An antibody Fv against a TfoX N-terminal domain

Target sequence: MAYDPDLVDRMEAALVALGQRPERRRMFGGIALMIGGNMSFGTSRDELHVRVGPDQYVAALAKPGAREMDLTGRVMTGWVTVDGPSDLDDEALSAWAKMTTDFVTTLPVK

Starting antibody, heavy-chain and light-chain variable domains: VH: EVQLQQSGAELVKPGASVKLSCTASGFTLTRRDTHWVKQRPEQGLEWIGRINRKDGKTKYDPKFQGKATITADTSSNSAYLQLSSLTSEDTAVYYCSREGVVAPLEYWGQGTLVTVSA VL: DIQMTQSPSSLSASLGGKVTITCKASQDIFNFLAWYQHKPGKGPRLLIHYASYRAPGIPSRFSGSGSGRDYSFSISNLEPEDIATYYCLQYFPGDTFGGGTKLEIK

Co-folded model of the target and the binder:
């Protein structure tokens, strides 16, 4: 597994600041943060994968550094990939954390 | 306003081939896939396959490998379904559909009836 | 390959009533599930995508829910135009329809 541990700490802190109780889980060759048993965002290598859902998808794709998430050659709509996430400042990272929290908290707790 | 117009009904003999067309208008989503779906009389919907309009890559349900061939022509904004070695099992209505930005199979053609009759 | 088990295959209900249809996937499909209405002589109509999001123009009496492998679709305040066959579709990573549910209104 290849990921930036300091980035994971920052991601977790951003979710905690939003009132969430994230749990870490190994996924996608890296670490994902779960909210109520649902994946929110995660990181592997030099990528951040953010679950934003269908209502936020177009807006999320328009943000700097965002692109479609491709899994096994098929676009995974409702998710975006952000390259170089360790270079994001805290405000930008918190904005991504808010987007995924806004969607994931609408899902049933598992 | 997105519209998918399919070619007209076909009456064909067993063992022949047929090529159905689906032309989109009012549509700018060139990156999204076009799908083909089969419905036999009194049966449910069966997914046949899809084609990615950008790179031309296809994916088929295993039941239709060797039976169905999906192609696209970007210049005419059209997709095609060719069915080969027709049998009575191929008598059905065939629908084309296109994905939306976030939704699957959002836009649908009116359907094309293919009747295979000896 | 992902299998979709849709239940029931048919049902009958009264005008103004409520019906619920379920689809179970053979594995987690991460809310990549849609619901369609299909009437004879017309192309299918998208009702719900991403498990619970209504397509544009779809009345709120149509609703969807679920996650993981288990998904539900409901129609409340049934109207005569709701006579149709309803299908779920799993659309990532593959594309698989459920077997369909024929709705009759008595």
């Amino acid at each position: 597994m290849a990921y930036d541990p300091d980035l994971v700490d920052r991601m977790e802190a951003a979710l905690v600041a939003l009132g969430q109780r994230p749990e870490r889980r190994r996924m996608f060759g890296g670490i994902a943060l779960m909210i109520g048993g649902n994946m929110s965002f995660g990181t592997s290598r030099d990528e951040l994968h953010v679950r934003v859902g269908p209502d936020q998808y177009v807006a999320a794709l328009a943000k700097p550094g965002a692109r479609e998430m491709d899994l096994t050659g098929r676009v995974m709509t409702g998710w975006v990939t952000v390259d170089g996430p360790s270079d994001l400042d805290d405000e930008a990272l918190s904005a991504w954390a808010k987007m995924t929290t806004d969607f994931v908290t609408t899902l049933p707790v598992k | 306003e997105v519209q998918l117009q399919q070619s007209g009904a076909e009456l064909v003999k067993p063992g022949a081939s047929v090529k159905l067309s689906c032309t989109a208008s009012g549509f700018t989503l060139t990156r999204r896939d076009t799908h083909w779906v089969k419905q036999r009389p009194e049966q449910g919907l069966e997914w046949i396959g899809r084609i990615n309009r950008k790179d031309g890559k296809t994916k088929y349900d295993p039941k239709f490998q060797g039976k169905a061939t999906i192609t696209a022509d970007t210049s005419s904004n059209s997709a095609y379904l060719q069915l080969s070695s027709l049998t009575s099992e191929d008598t059905a209505v065939y629908y084309c559909s296109r994905e939306g930005v976030v939704a699957p199979l959002e836009y649908w053609g009116q359907g094309t009836l293919v009747t295979v009759s000896a | 390959d992902i299998q979709m088990t849709q239940s029931p295959s048919s049902l009958s209900a009264s005008l103004g009533g409520k019906v619920t249809i379920t689809c179970k996937a053979s594995q987690d499909i991460f809310n990549f599930l849609a619901w369609y209405q299909h009437k004879p002589g017309k192309g299918p109509r998208l009702l719900i995508h991403y498990a619970s999001y209504r397509a544009p123009g779809i009345p709120s009496r149509f609703s969807g829910s679920g996650s993981g492998r288990d998904y539900s679709f409901s129609i409340s305040n049934l109207e005569p135009e709701d006579i149709a066959t309803y299908y779920c579709l799993q659309y990532f990573p593959g594309d698989t329809f459920g077997g369909g549910t024929k709705l009759e209104i008595k």

The target is a TfoX N-terminal domain-containing protein from Maricaulaceae. The site centres on its loop around Arg74 and Met76, the helix beginning near Pro54, and Lys110 at the C-terminus. At the start, heavy-chain Glu99 and light-chain Asp95 pair with Arg74, while light-chain aromatic rings lie against Met76 and Pro54. Each chain is numbered sequentially, without an antibody numbering scheme. Every structure here, and every gain, loss or neutral effect, is a computational estimate rather than a measurement.

1. The first variant has asparagine in place of light-chain Tyr50, a CDR-L2 residue resting on target Pro54 and Phe103. With this substitution, the antibody is predicted to bind far better. Asn50 keeps the Pro54 contact and gives up Phe103, which suggests that the ring is too bulky here. This variant becomes the current lead.

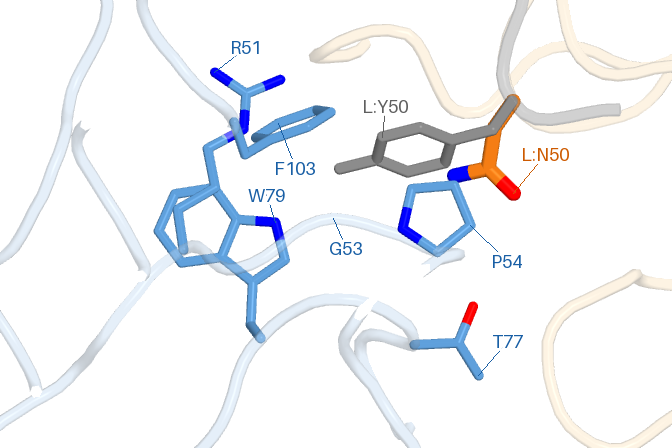
Asparagine in place of light-chain Tyr50 near target Pro54, Trp79 and Phe103, with the old side chain gray, the new one orange and target residues blue. Throughout, dashed lines are the polar contacts of just the one model drawn; the description keeps to bonds found in a majority of the models.

2. Aspartate goes in place of heavy-chain Glu99, which forms a salt bridge from CDR-H3 to target Arg74. Computed binding is stronger than that of the current lead. The bridge survives, and heavy-chain Arg50 and light-chain Asp95 come to lie against Arg74, although some contacts elsewhere lapse. The shorter acid may let the arginine settle more snugly. Asp99 is kept.

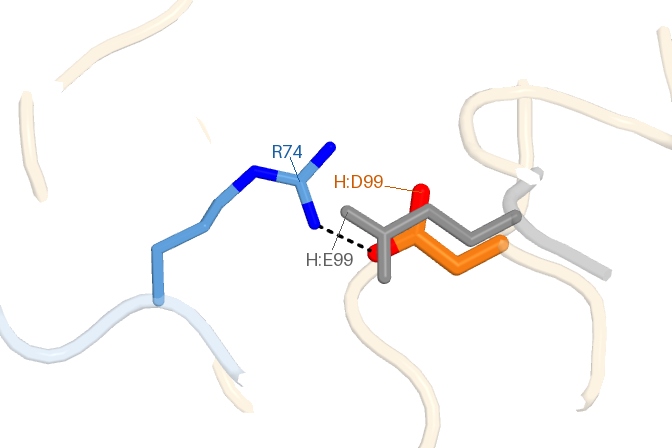
Aspartate in place of heavy-chain Glu99, with target Arg74.

3. This variant has isoleucine in place of heavy-chain Pro104, which grazes target Arg74, and tyrosine in place of light-chain Phe30, which touches target Met27. The pair is expected to lower affinity sharply. No reliable complex emerges, so contacts cannot explain the loss or assign it to either substitution.

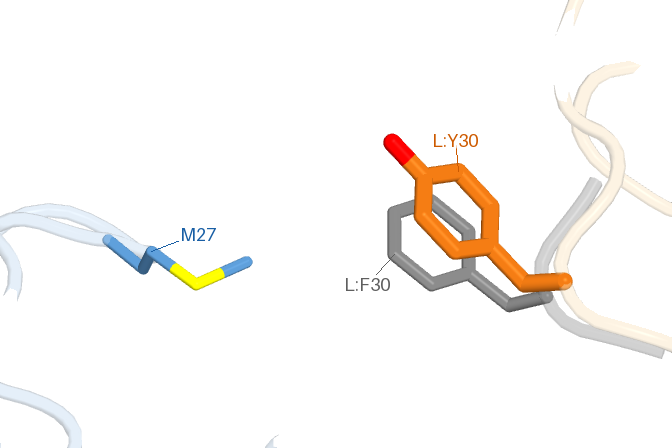
Tyrosine in place of light-chain Phe30, with target Met27.

4. Glutamate goes in place of light-chain Asn31, a CDR-L1 residue only brushing target Arg51 and Leu107. The prediction is a gain in affinity. Glu31 forms salt bridges with target Arg51 and Lys110, so the likely benefit is a negative charge within reach of two positive ones. It joins the current lead.

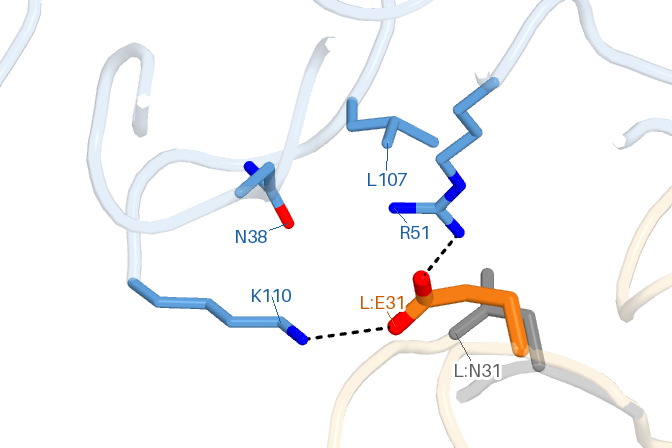
Glutamate in place of light-chain Asn31, with target Arg51, Leu107 and Lys110.

5. In CDR-L3, proline goes in place of light-chain Phe92, which lies on target Thr72 and Met76, and leucine in place of light-chain Pro93, which skims target Thr72 and Arg74. If both are made, the antibody is predicted to bind far worse. Pro92 touches Arg74 and Met76, while Leu93 finds no lasting partner. Losing the ring or moving the proline, which constrains the backbone, could be responsible.

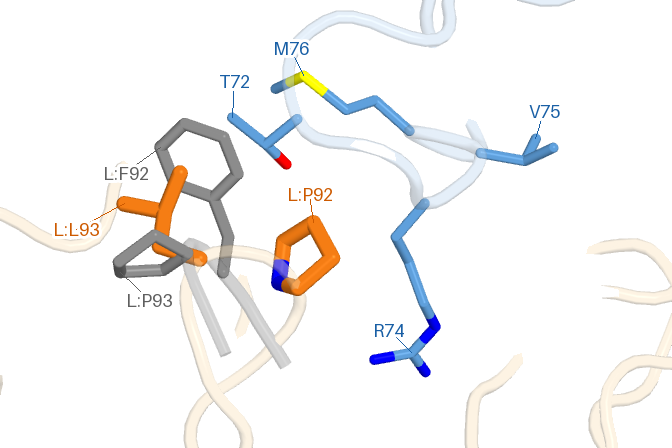
Proline in place of light-chain Phe92 and leucine in place of Pro93, with target Thr72, Arg74 and Met76.

6. Leucine goes in place of light-chain Phe32, which contacts target Met76 and Trp79, and isoleucine in place of light-chain Asp95, a salt-bridge partner of target Arg74. Modelled binding is much weaker than that of the current lead. Leu32 loses Met76, and Ile95 touches Arg74 without balancing its charge. Either loss may matter, and a new bridge from heavy-chain Asp33 to Arg74 does not make up the difference.

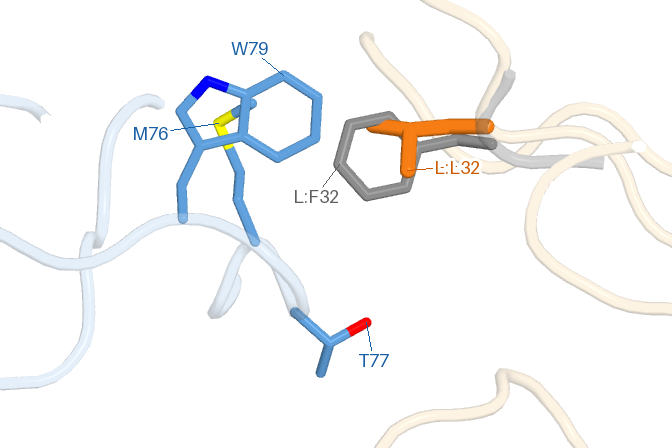
Leucine in place of light-chain Phe32, with target Met76, Thr77 and Trp79.

7. Tryptophan alone goes in place of light-chain Phe32, against target Met76 and Trp79. It is expected to reduce affinity greatly. Trp32 reaches both residues, so the contacts offer no clear explanation; the double ring may simply fit the space poorly.

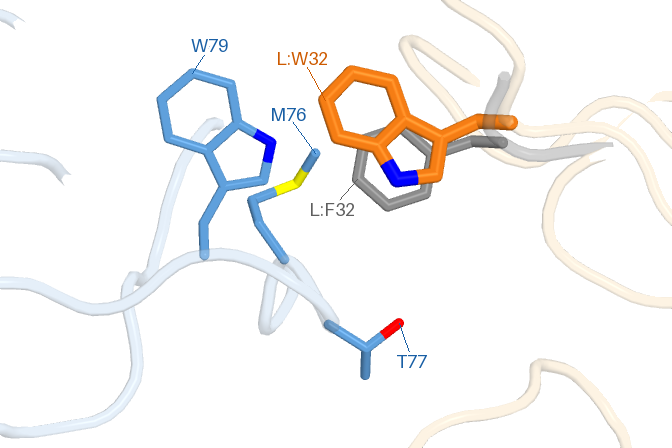
Tryptophan in place of light-chain Phe32, with target Met76, Thr77 and Trp79.

8. Next comes tyrosine in place of the same light-chain Phe32. The estimate is essentially no change in affinity. Tyr32 keeps target Met76 and trades Trp79 for a hydrogen bond to the backbone of target Thr77, apparently an even exchange. The current lead retains phenylalanine.

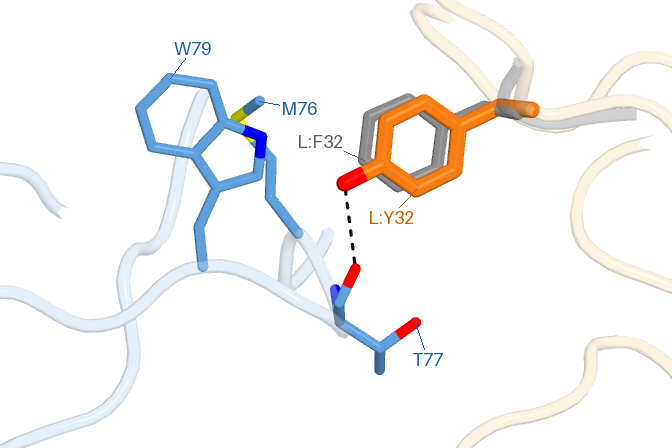
Tyrosine in place of light-chain Phe32, with target Met76, Thr77 and Trp79.

9. In CDR-H1, serine goes in place of heavy-chain Asp33 and threonine in place of heavy-chain His35, both at the fringe of target Arg74. With these substitutions, the antibody is predicted to bind worse. Ser33 hydrogen-bonds to the backbone of target Gly73, and Thr35 makes no stable contact. Other polar contacts appear, but heavy-chain Val102 leaves target Pro54. That shift, or the loss of an acid near Arg74, may outweigh the new bonds.

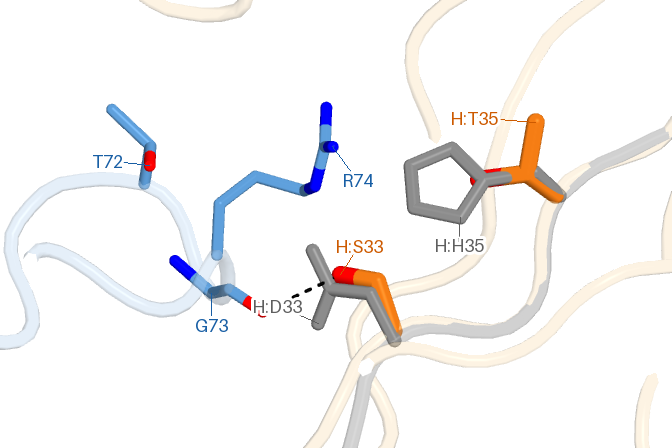
Serine in place of heavy-chain Asp33 and threonine in place of His35 near target Thr72, Gly73 and Arg74, with the old binder laid onto the new pose.

10. Histidine goes in place of light-chain Pro93, which lightly touches target Thr72 and Arg74. Computed binding is on par with that of the current lead. His93 and the backbone of light-chain Phe92 both hydrogen-bond to Thr72, perhaps only replacing bonds to water. Proline seems dispensable here, though it stays.

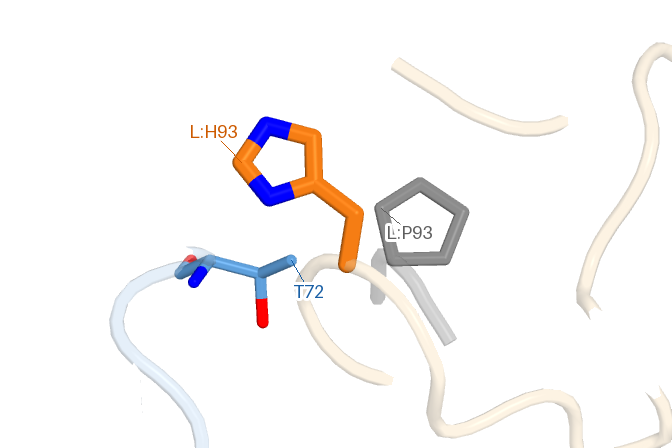
Histidine in place of light-chain Pro93, with target Thr72.

11. Lysine goes in place of light-chain Tyr91, in marginal contact with target Arg74 and Thr77. It is expected to cut affinity steeply. Lys91 makes a backbone hydrogen bond to Arg74 but brings a positive charge close to it, and the bridge from heavy-chain Asp99 disappears. Repulsion is a likely cause, possibly compounded by the missing ring.

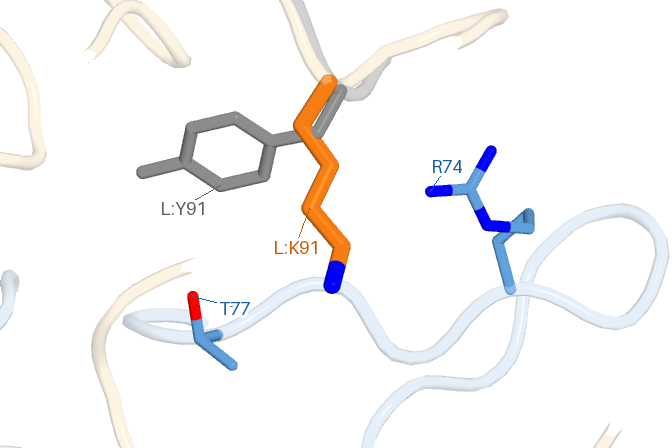
Lysine in place of light-chain Tyr91, with target Arg74 and Thr77.

12. Glutamate goes in place of light-chain Tyr53, which covers target Pro54 and Asp55, together with asparagine in place of light-chain Tyr91, beside target Arg74 and Thr77. The prediction is a large loss in affinity. The complex cannot be modelled with confidence. An acid near Asp55 could be unfavorable, but so could removing either ring.

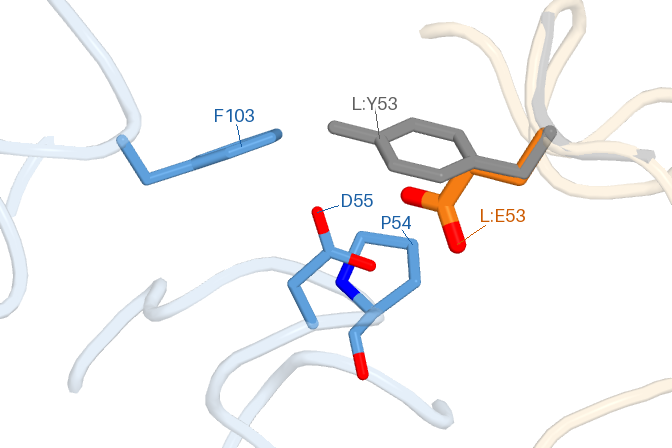
Glutamate in place of light-chain Tyr53 near target Pro54, Asp55 and Phe103, with the variant laid onto the earlier design's pose.

13. Histidine goes in place of heavy-chain Arg31, which pairs with target Glu68. If this is done, the antibody is predicted to bind about equally well. His31 has no consistent contact, implying that this salt bridge contributes little. The substitution is not adopted.

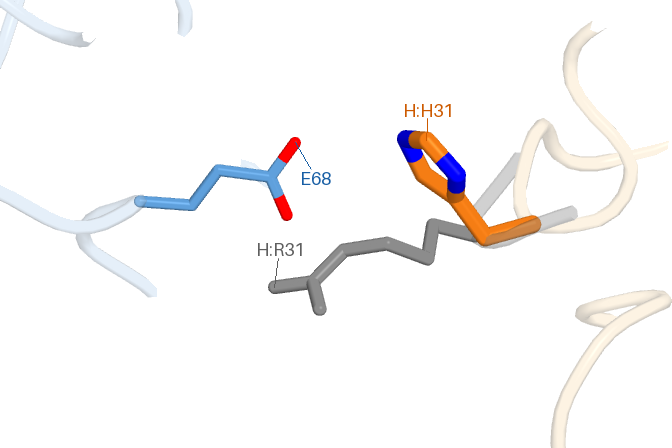
Histidine in place of heavy-chain Arg31, with target Glu68.

14. Valine goes in place of heavy-chain Arg31, the partner of target Glu68, and proline in place of light-chain Phe30, which touches target Met27 and bonds through its backbone to target Arg51. Modelled binding roughly matches that of the current lead, which stands. Val31 has no firm contact, and Pro30 keeps only the backbone bond. Heavy-chain Arg53 picks up target Glu68 and Asp70, while light-chain Asp28 loses target Lys110; these changes may cancel.

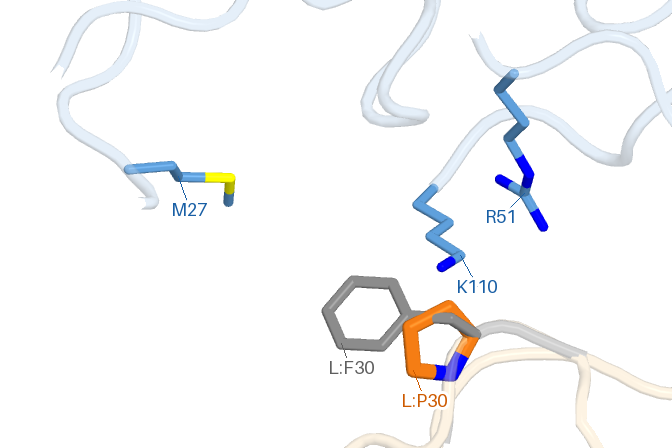
Proline in place of light-chain Phe30, with target Met27, Arg51 and Lys110.

15. Arginine goes in place of light-chain Asn50, which sits on target Pro54. It is expected to lower affinity severely. No dependable pose is found, but a long, positive side chain near target Arg51 could both crowd and repel, consistent with asparagine also outperforming the bulky tyrosine.

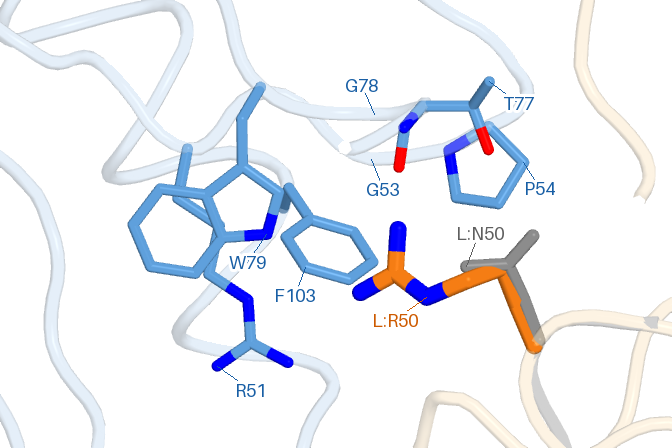
Arginine in place of light-chain Asn50 near target Arg51, Pro54, Trp79 and Phe103, with the variant laid onto the earlier design's pose.

16. Serine again goes in place of heavy-chain Asp33, now with tyrosine in place of heavy-chain Leu105; both original residues barely reach target Arg74. The estimate is a large loss in affinity. Tyr105 adds no real contact. As in variant 9, Ser33 bonds to the backbone of target Gly73 and heavy-chain Val102 leaves target Pro54. The repetition casts suspicion on serine, though it is never tested alone.

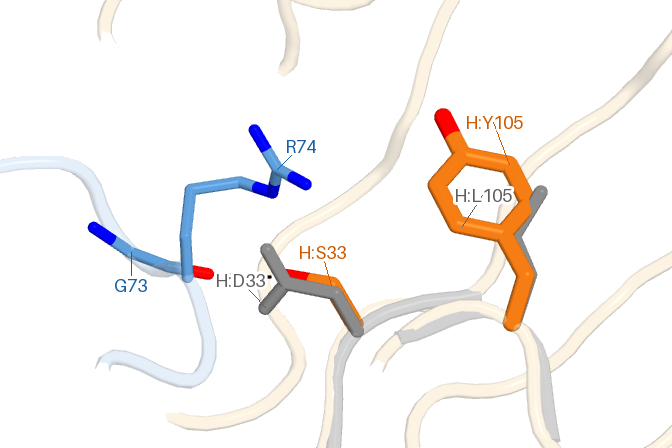
Serine in place of heavy-chain Asp33 and tyrosine in place of Leu105 near target Gly73 and Arg74, with the old binder laid onto the new pose.

17. Lysine goes in place of heavy-chain Arg31, bridged to target Glu68, and leucine in place of light-chain Phe30, which meets target Met27 and Arg51. With both, the antibody is predicted to bind better. Lys31 has no persistent contact, and Leu30 retains only the backbone bond to Arg51. Heavy-chain Arg53 takes over Glu68, and heavy-chain Asn52 bonds to the backbone of target Gly73. These indirect gains may explain the result, but neither substitution can be credited alone. Both are kept.

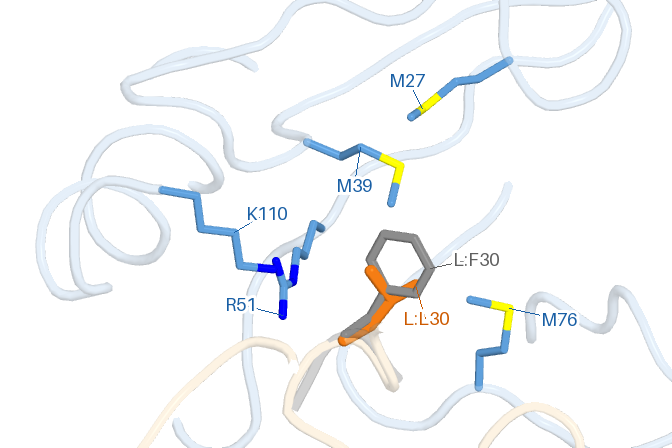
Leucine in place of light-chain Phe30, with target Met27, Arg51 and Lys110.

The best design overall is variant 17, carrying heavy-chain Lys31 and Asp99 and light-chain Leu30, Glu31 and Asn50. Its interface is modelled with confidence, and it is predicted to bind far better than the starting antibody.

Final sequence: VH: EVQLQQSGAELVKPGASVKLSCTASGFTLTKRDTHWVKQRPEQGLEWIGRINRKDGKTKYDPKFQGKATITADTSSNSAYLQLSSLTSEDTAVYYCSRDGVVAPLEYWGQGTLVTVSA VL: DIQMTQSPSSLSASLGGKVTITCKASQDILEFLAWYQHKPGKGPRLLIHNASYRAPGIPSRFSGSGSGRDYSFSISNLEPEDIATYYCLQYFPGDTFGGGTKLEIK

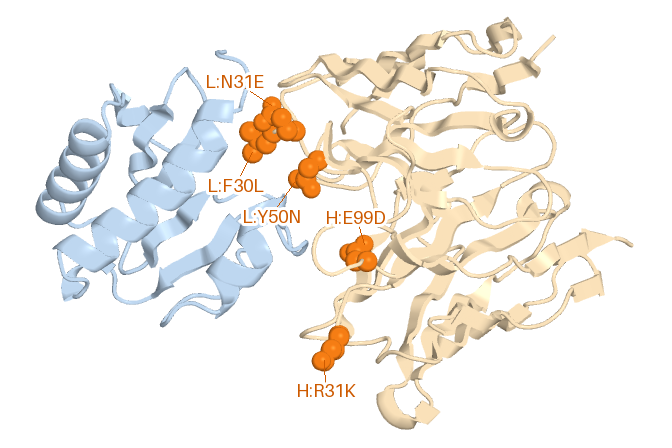
The whole final complex, with the target pale blue, the binder pale orange and side chains that differ from the start as orange spheres.

Against this target, the predictions favor acids facing its two positive patches: heavy-chain Asp99 and light-chain Asp95 at Arg74, and light-chain Glu31 at Arg51 and Lys110, with light-chain Asp28 also reaching Lys110. Between them, fit appears to matter more than bulk. Target Met76 is best met by phenylalanine or tyrosine at light-chain 32, with light-chain Phe92 alongside. Target Pro54 suits a small, neutral asparagine at light-chain 50, accompanied by light-chain Tyr53 and heavy-chain Val102. Heavy-chain 31 and light-chain 30 and 93 tolerate some variety.

The predictions disfavor tryptophan at light-chain 32, tyrosine or arginine at light-chain 50, and lysine at light-chain 91 beside target Arg74. On the weaker evidence of paired substitutions, they also favor keeping the acids at heavy-chain 33 and light-chain 95. Extra hydrogen bonds alone do not reliably raise predicted affinity.